The surface that our binder covers is built mostly from helices. A stretch of leucine, valine and isoleucine side chains runs across it, with aspartates at its border and a lysine and an arginine nearby. It belongs to a CAT RNA binding domain-containing protein from Corynebacterium, and the sequence here may be just one domain of that protein.

The target sequence is: MKIVRVLNNNVVLATRDDGGEVVLTGWGLGFGKKAGQPVDKSKVKQVFVPEHGRNVDNMGSLLASLDLDYVDLATNLVDGVAGALIPHPESATVIALADHIQMSIKGRA

The starting design, an 89-residue minibinder, is: DVLALFYKILKKKVSPNLSEDEILKMWKEILYSLVEVLMEKYGDIFTEEEIKEGILKYVREEMGKIFSDEKIEFIVKNVFKYYKERRKQ

Here is the predicted structure of the unmutated complex.
């Protein structure tokens, strides 16, 4: 995978070997990296695939605005429930949940 | 483990000294967010009862050490009741 754009230290837009664009998250994944460089696969925690040819840049911007701890929590919640209902939950579902949780927790402060 | 991640988030983002009631309230808010998102994304594919049962099964598996089955059922049912009241007919 090659980096298309570094969004922050932990979130990058990348192209898979098949040409598909994805957003990758992981601690330090974008630190010291530039567009065109290979992704350090050892630092990739999650791969987010855009649905229905949707704009990957919008998905990347949303993920970059989120604390990865909330993304991790949302992933665990969706994967846990989806194992009972939905075998392949969409990236948009995880991101929407992470955003809702983050807004709820911050709104209390 | 979702519980470990939940407590990590609470300690880092809210307060290390939350009461049991505050912790429970925050779990209810997280479950409400889960209900909203799943109903929005999958409400046309699954019935409300199917989504509720999936959430109940998951919460029992993850929270069964902390909450009784009765309390888990009460929390999830109340979260769904609140969700339905917000939607209006």
């Amino acid at each position: 995978m090659k980096i298309v754009r570094v969004l922050n230290n932990n979130v990058v837009l990348a192209t898979r070997d098949d040409g598909g664009e994805v957003v990758l998250t992981g601690w330090g994944l974008g630190f010291g990296k530039k567009a065109g460089q290979p992704v350090d696969k050892s630092k990739v925690k999650q791969v987010f695939v855009p649905e229905h040819g949707r704009n990957v840049d919008n998905m990347g911007s949303l993920l970059a605005s989120l604390d990865l701890d909330y993304v991790d929590l949302a992933t665990n919640l969706v994967d846990g429930v989806a194992g009972a209902l939905i075998p392949h939950p969409e990236s948009a579902t995880v991101i929407a949940l992470a955003d809702h949780i983050q807004m709820s927790i911050k709104g209390r402060a | 483990d979702v519980l470990a991640l939940f407590y990590k988030i609470l300690k880092k983002k809210v307060s290390p000294n939350l009461s049991e009631d505050e912790i429970l309230k925050m779990w209810k808010e997280i479950l409400y967010s889960l209900v909203e998102v799943l109903m929005e994304k999958y409400g046309d594919i699954f019935t409300e009862e199917e989504i509720k049962e999936g959430i109940l099964k998951y919460v029992r598996e993850e929270m069964g050490k902390i909450f009784s089955d009765e309390k888990i059922e009460f929390i999830v049912k109340n979260v769904f009741k609140y969700y339905k009241e917000r939607r209006k007919q």

The binder meets the target with three helices and a loop. Its first helix lies by the target's Asp69, Tyr70 and Leu73, its second runs from Arg108 past Leu97 to Thr93, and its third rests against Val81. All structures and effects here come from computation, and none was measured in an experiment. Each trial makes one or more substitutions in the best design so far, which we will call the template.

We begin with V37S. Val37, in the binder's second helix, nestles among the target's Thr93, Ala96, Leu97 and His100. The substitution is computed to be unfavorable. Serine only grazes Thr93, Leu97 and His100, and the binder's Tyr42 trades its hydrogen bond to Thr93 for one to the backbone of Glu90. A small polar side chain probably leaves this largely nonpolar spot underfilled, so we keep valine.

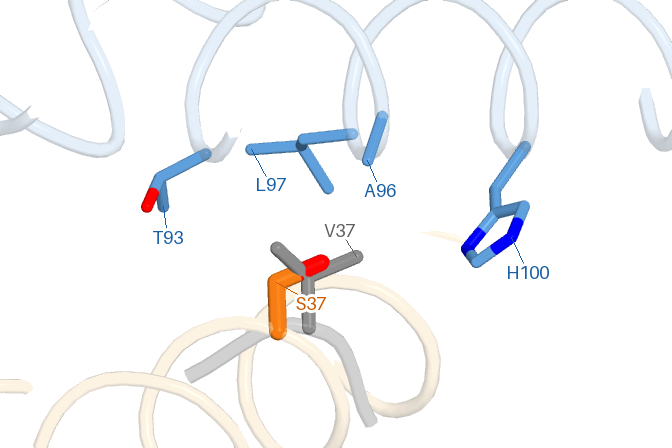
V37S beside the target's Thr93, Ala96, Leu97 and His100, with the old side chain in gray, the new one in orange and target residues in blue. Throughout, dashed lines are the polar contacts of just the one model drawn; the text goes by what most predictions agree on, which may be fewer bonds.

The next trial combines E29D, V37A and L38R, all in the second helix. Glu29 forms a salt bridge with the target's Arg108, Val37 sits as we just saw, and Leu38 touches the target's Val81. Predicted affinity falls sharply. The complex can no longer be modelled with confidence, so we have no new contacts to read. Pushing arginine's charge against a hydrophobic surface while shrinking its neighbor is a plausible cause, but we cannot separate the substitutions, and none is kept.

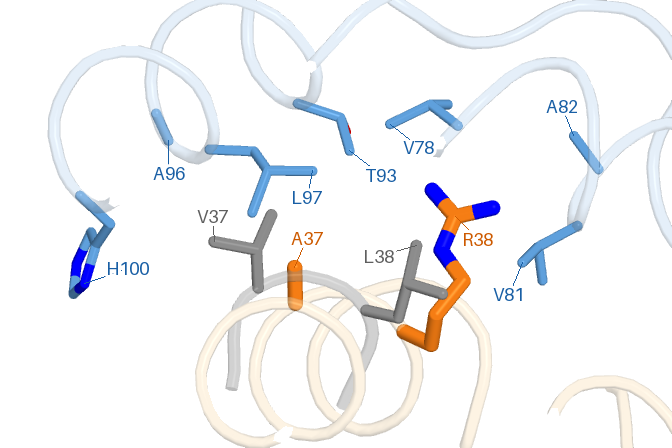
L38R and V37A, with target residues including Val81, Thr93, Leu97 and His100.

Now consider K41L, further along that helix, where the binder's lysine leans on the target's Ala92 and Thr93. Predicted affinity is essentially unchanged. Leucine still reaches Thr93, though not Ala92, which suggests that a hydrocarbon stem is enough here and that the charge adds little. The template stays as it is.

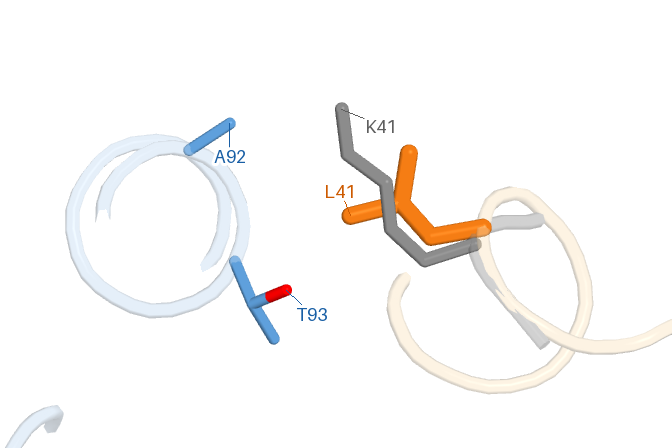
K41L next to the target's Ala92 and Thr93.

L5N, E29D and Y42R come together. Leu5, in the first helix, lies against the target's Asp72 and Leu73. Glu29 pairs with Arg108, while Tyr42 covers the target's Ile86 and hydrogen-bonds to Thr93. With this set, predicted affinity is lower, and we discard it. Aspartate preserves the salt bridge, but neither the asparagine nor the arginine finds a lasting contact. Losing the packing at positions 5 and 42 is the likely cost, though we cannot say how it divides between them.

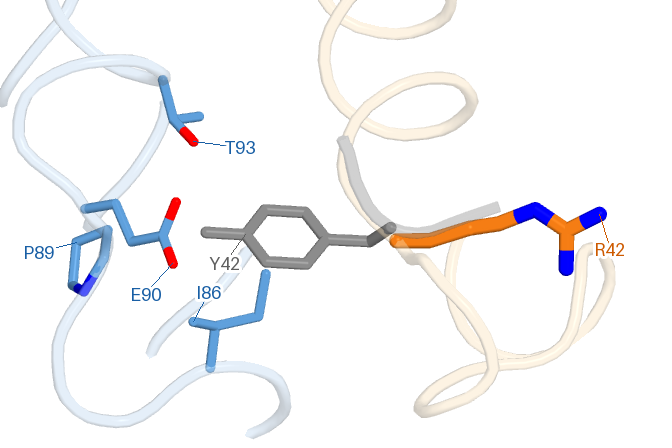
Y42R with the target's Ile86, Pro89, Glu90 and Thr93.

We turn to K13E, a charge reversal in the first helix. Lys13 makes a salt bridge with the target's Asp67 and rests on Tyr70. This substitution is computed to be favorable. The glutamate pairs with the target's Lys106, hydrogen-bonds to Tyr70, and lies against both of them and Ile105. It does sit near the like charge of Asp67, but the binder's Lys12 now takes over that salt bridge. The gain probably comes from engaging Lys106 while Asp67 still has a partner. K13E enters the template.

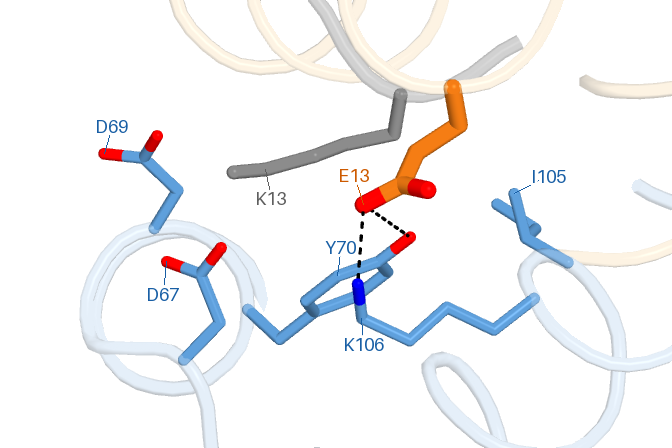
K13E among the target's Asp67, Asp69, Tyr70, Ile105 and Lys106.

With E29I, the substitution falls on the binder's glutamate that lies along the target's Arg108 and pairs with its charge. Predicted affinity rises. Isoleucine cannot make a salt bridge, but it fits against Ser104, Ile105 and Arg108, and the binder's Met26 regains a contact with Arg108. An exposed ion pair competes with water and often contributes little, so covering nonpolar surface is likely worth more here. We carry E29I forward along with K13E.

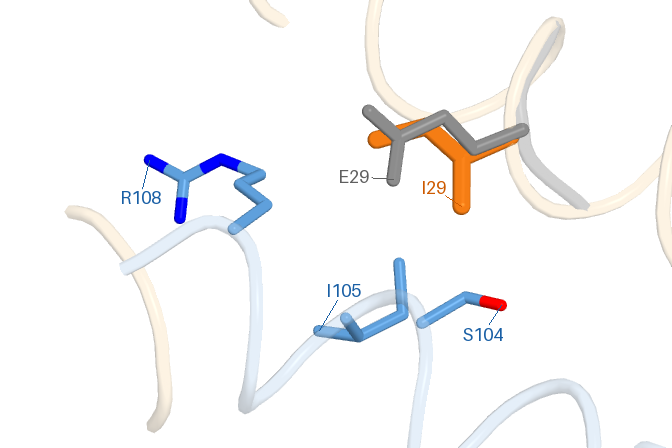
E29I with the target's Ser104, Ile105 and Arg108.

V59N takes us to the third helix, to a valine that has no regular contact with the target. Predicted affinity holds level. Asparagine makes no such contact either, and the small shifts around the binder's Leu5, Leu34 and Leu38 bring no net benefit. The template retains valine.

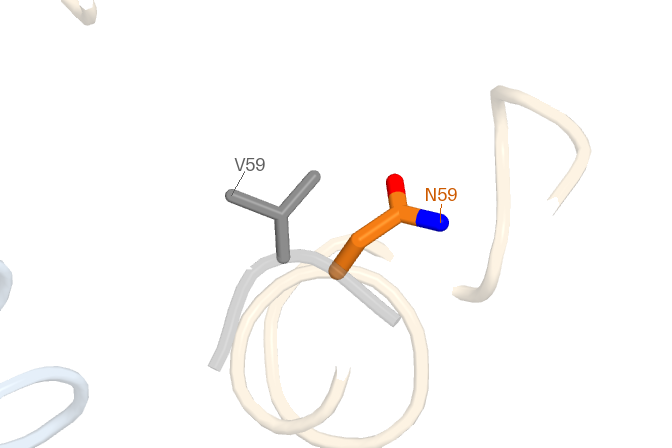
V59N, with no target residue close enough to be drawn.

In the same helix we try G54P, where the glycine only just reaches the target's Val81. The substitution is computed to be neutral. Proline's ring settles against Val81 and Leu85, yet the added contact brings no gain. Proline tends to strain a helix, which might offset the packing, but the contacts alone do not explain the result. Glycine stays.

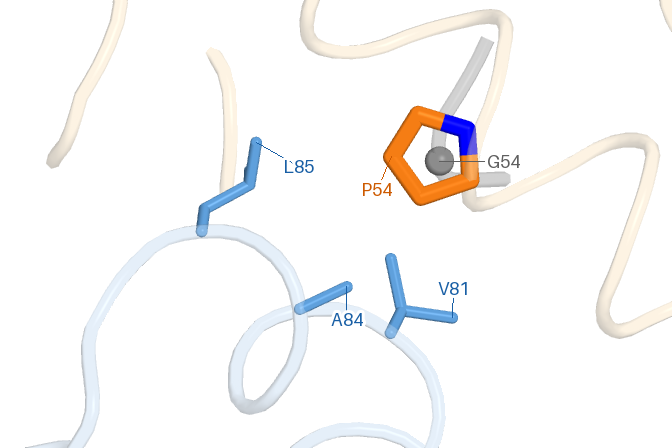
G54P beside the target's Val81, Ala84 and Leu85.

V2P sits at the start of the first helix, where the binder's valine touches the target's Asn76. Here predicted affinity scarcely moves. Proline touches Asn76 too, and it is generally easy to accommodate in a helix's opening turn. The two residues seem to do the same job, and we leave the template alone.

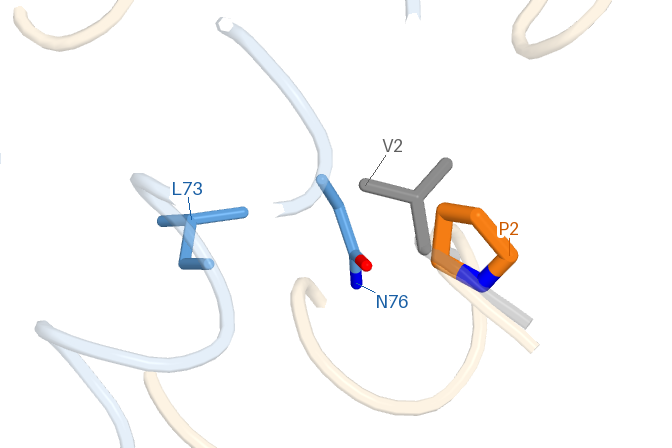
V2P near the target's Leu73 and Asn76.

The following trial joins L5I, E50K and I51L. In the current template, Leu5 rests on the target's Asp72, while Glu50 and Ile51, in the third helix, only brush Leu85. Predicted affinity is higher for the combination. Ile5 reaches Leu73 as well as Asp72, Lys50 lies against Leu85, and Leu51 makes a faint contact with Val81. The binder's Ile30 and Leu34 also gain hydrophobic contacts, although Leu38 loses Val81 and Lys41 loses Thr93. A closer fit over the nonpolar stretch may be the reason, but no single substitution can take the credit. All three join the template.

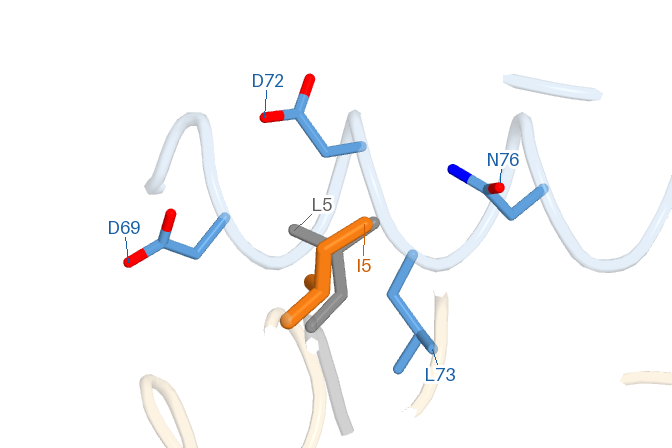
L5I with the target's Asp69, Asp72, Leu73 and Asn76.

On this template we combine V2P, G54P and I55T. Val2 touches the target's Asn76, Gly54 skims Val81, and Ile55 sits firmly against Val81. There is no clear change in predicted affinity. Pro2 keeps Asn76, and Pro54 leans on Val81 while Thr55 all but lets go of it. One contact may be standing in for the other, and the set is not adopted.

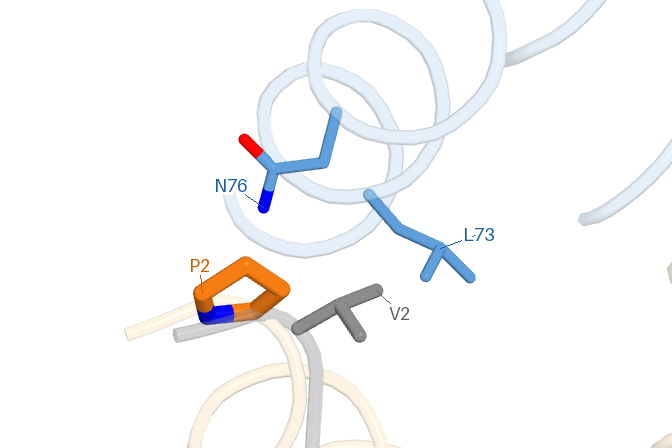
V2P, from the combined trial, beside the target's Leu73 and Asn76.

V2P then comes up by itself, again replacing the valine that meets the target's Asn76. Predicted affinity is much the same as the template's. Proline holds that contact and the binder's Ile30 picks up the target's Leu77, to no evident advantage. As before, this position appears to accept either residue, and valine remains.

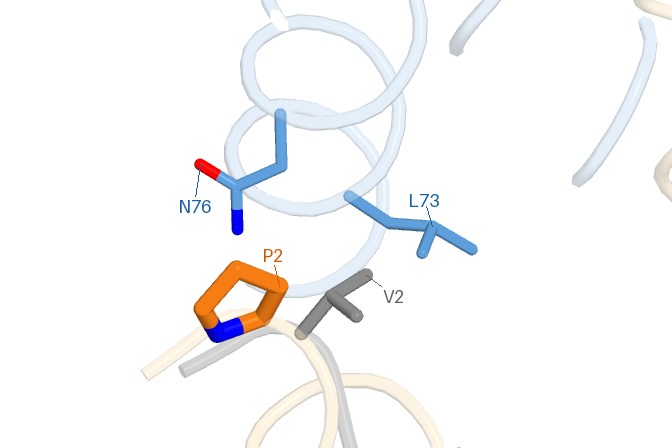
V2P alone, with the target's Leu73 and Asn76.

L56I exchanges a third-helix leucine, which makes no sustained contact with the target, for its isomer. The computed effect is neutral. Isoleucine also stays clear of the target, so the interface probably has little way to register the difference. We keep leucine.

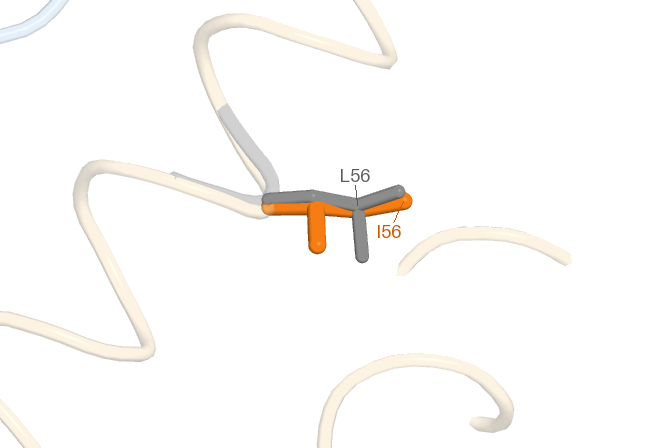
L56I, where no target residue lies near enough to be shown.

Back in the second helix, I30V alters a side chain that lies against the target's Leu73 and Ile101. Predicted affinity neither rises nor falls appreciably. Valine, one carbon shorter and branched in the same way, still reaches both residues. That carbon seems dispensable, but removing it gains nothing, and isoleucine stays.

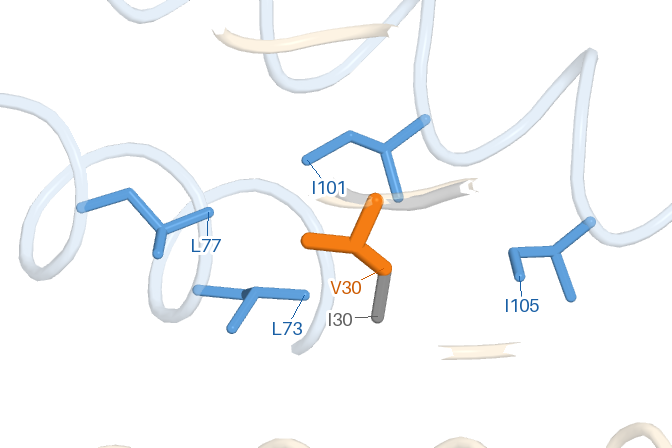
I30V among the target's Leu73, Leu77, Ile101 and Ile105.

E36D concerns the binder's glutamate that hydrogen-bonds to the target's His100. This leaves predicted affinity about where it was. Aspartate makes the same bond, suggesting that a carboxylate can serve from either length of side chain. The template is unchanged.

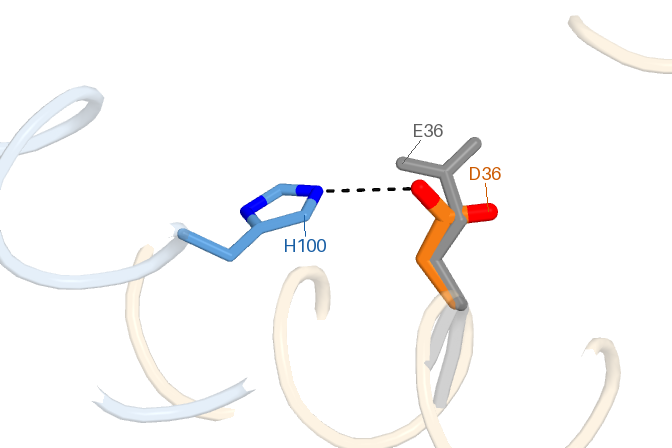
E36D next to the target's His100.

With I29L we revisit the isoleucine that lies across the target's Ser104, Ile105 and Arg108. Predicted affinity is comparable for the two versions. Leucine retains only Ile105, while the binder's Ser33 gains a hydrogen bond to Ser104. Since both isomers cover Ile105, that nonpolar contact may be what counts most at this position. We continue with isoleucine.

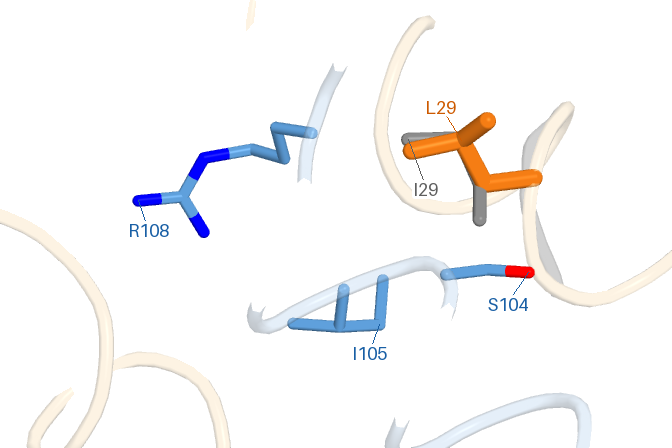
I29L with the target's Ser104, Ile105 and Arg108.

F46M lies in the loop between the binder's second and third helices, where phenylalanine covers the target's Leu85 and Ile86. It is computed to make no real difference. Methionine holds Leu85 and gives up Ile86, so a flexible hydrophobic chain can apparently stand in for the ring. Phenylalanine remains in the template.

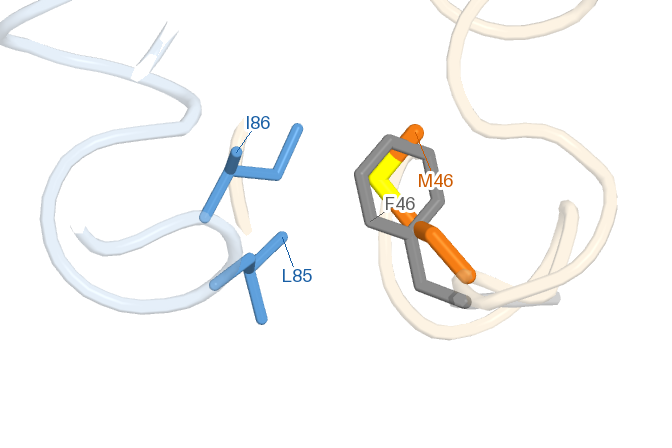
F46M beside the target's Leu85 and Ile86.

Now take I30L, E36D and F46Y together. Ile30 touches the target's Leu73 and Ile101, Glu36 bonds to His100, and Phe46 covers Leu85 and Ile86. The combination is computed to be unfavorable, and it is dropped. Yet Leu30 adds Leu77, Asp36 keeps its bond, and Tyr46 adds a hydrogen bond to the backbone of Leu85. Elsewhere, the binder's Leu34 loses the target's Leu97, and its Glu13 sits near the like charge of Asp67. Because E36D was neutral alone, suspicion falls on I30L, F46Y or an interplay among the substitutions, but the contacts do not settle it.

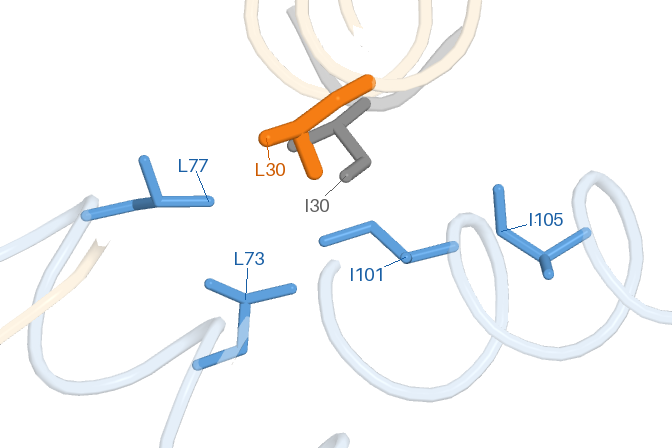
I30L among the target's Leu73, Leu77, Ile101 and Ile105.

The best design overall therefore carries L5I, K13E, E29I, E50K and I51L. Its predicted affinity is far higher than that of the starting design, and its interface is modelled with confidence.

Its sequence is: DVLAIFYKILKKEVSPNLSEDEILKMWKIILYSLVEVLMEKYGDIFTEEKLKEGILKYVREEMGKIFSDEKIEFIVKNVFKYYKERRKQ

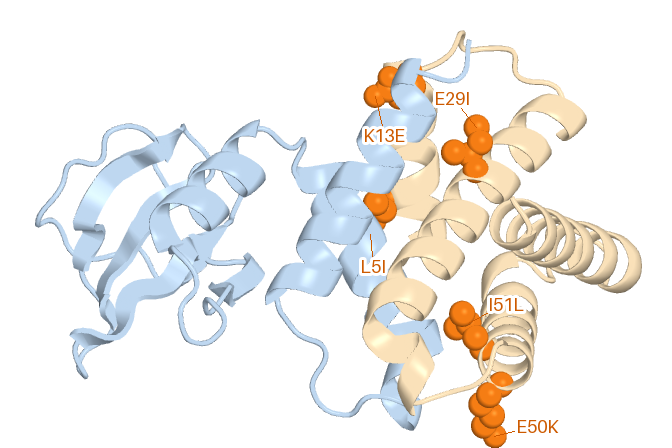
The whole final complex, with the target in pale blue, the binder in pale orange and the side chains that differ from the start as orange spheres.

So what does this target want? The predictions favor continuous hydrophobic cover. In the best design, the binder's Ile5, Ile9 and Ile30 meet the target's Leu73, its Leu34 and Val37 meet Leu97, and its Ile55 and Tyr58 meet Val81, while Tyr42 and Phe46 cover Ile86. Position 29 does better with isoleucine or leucine against the target's Ile105 than with glutamate paired to Arg108. Valine is tolerated at 30, and methionine at 46.

Around that core, the predictions favor matched polar groups: glutamate at binder position 13 for the target's Tyr70 and Lys106, alongside lysines at 8 and 12 facing its aspartates. Either acid serves at 36 for His100, and the substitutions tried at 2, 41, 54, 56 and 59 change little.

What the predictions discourage is serine at 37 and, on the weaker evidence of combined trials, polar or charged replacements for the packing side chains at 5, 38 and 42, or leucine at 30 together with tyrosine at 46. Added contacts do not by themselves promise higher predicted affinity, so the changes to favor are those that keep the nonpolar surface covered and suit the charges at its edge.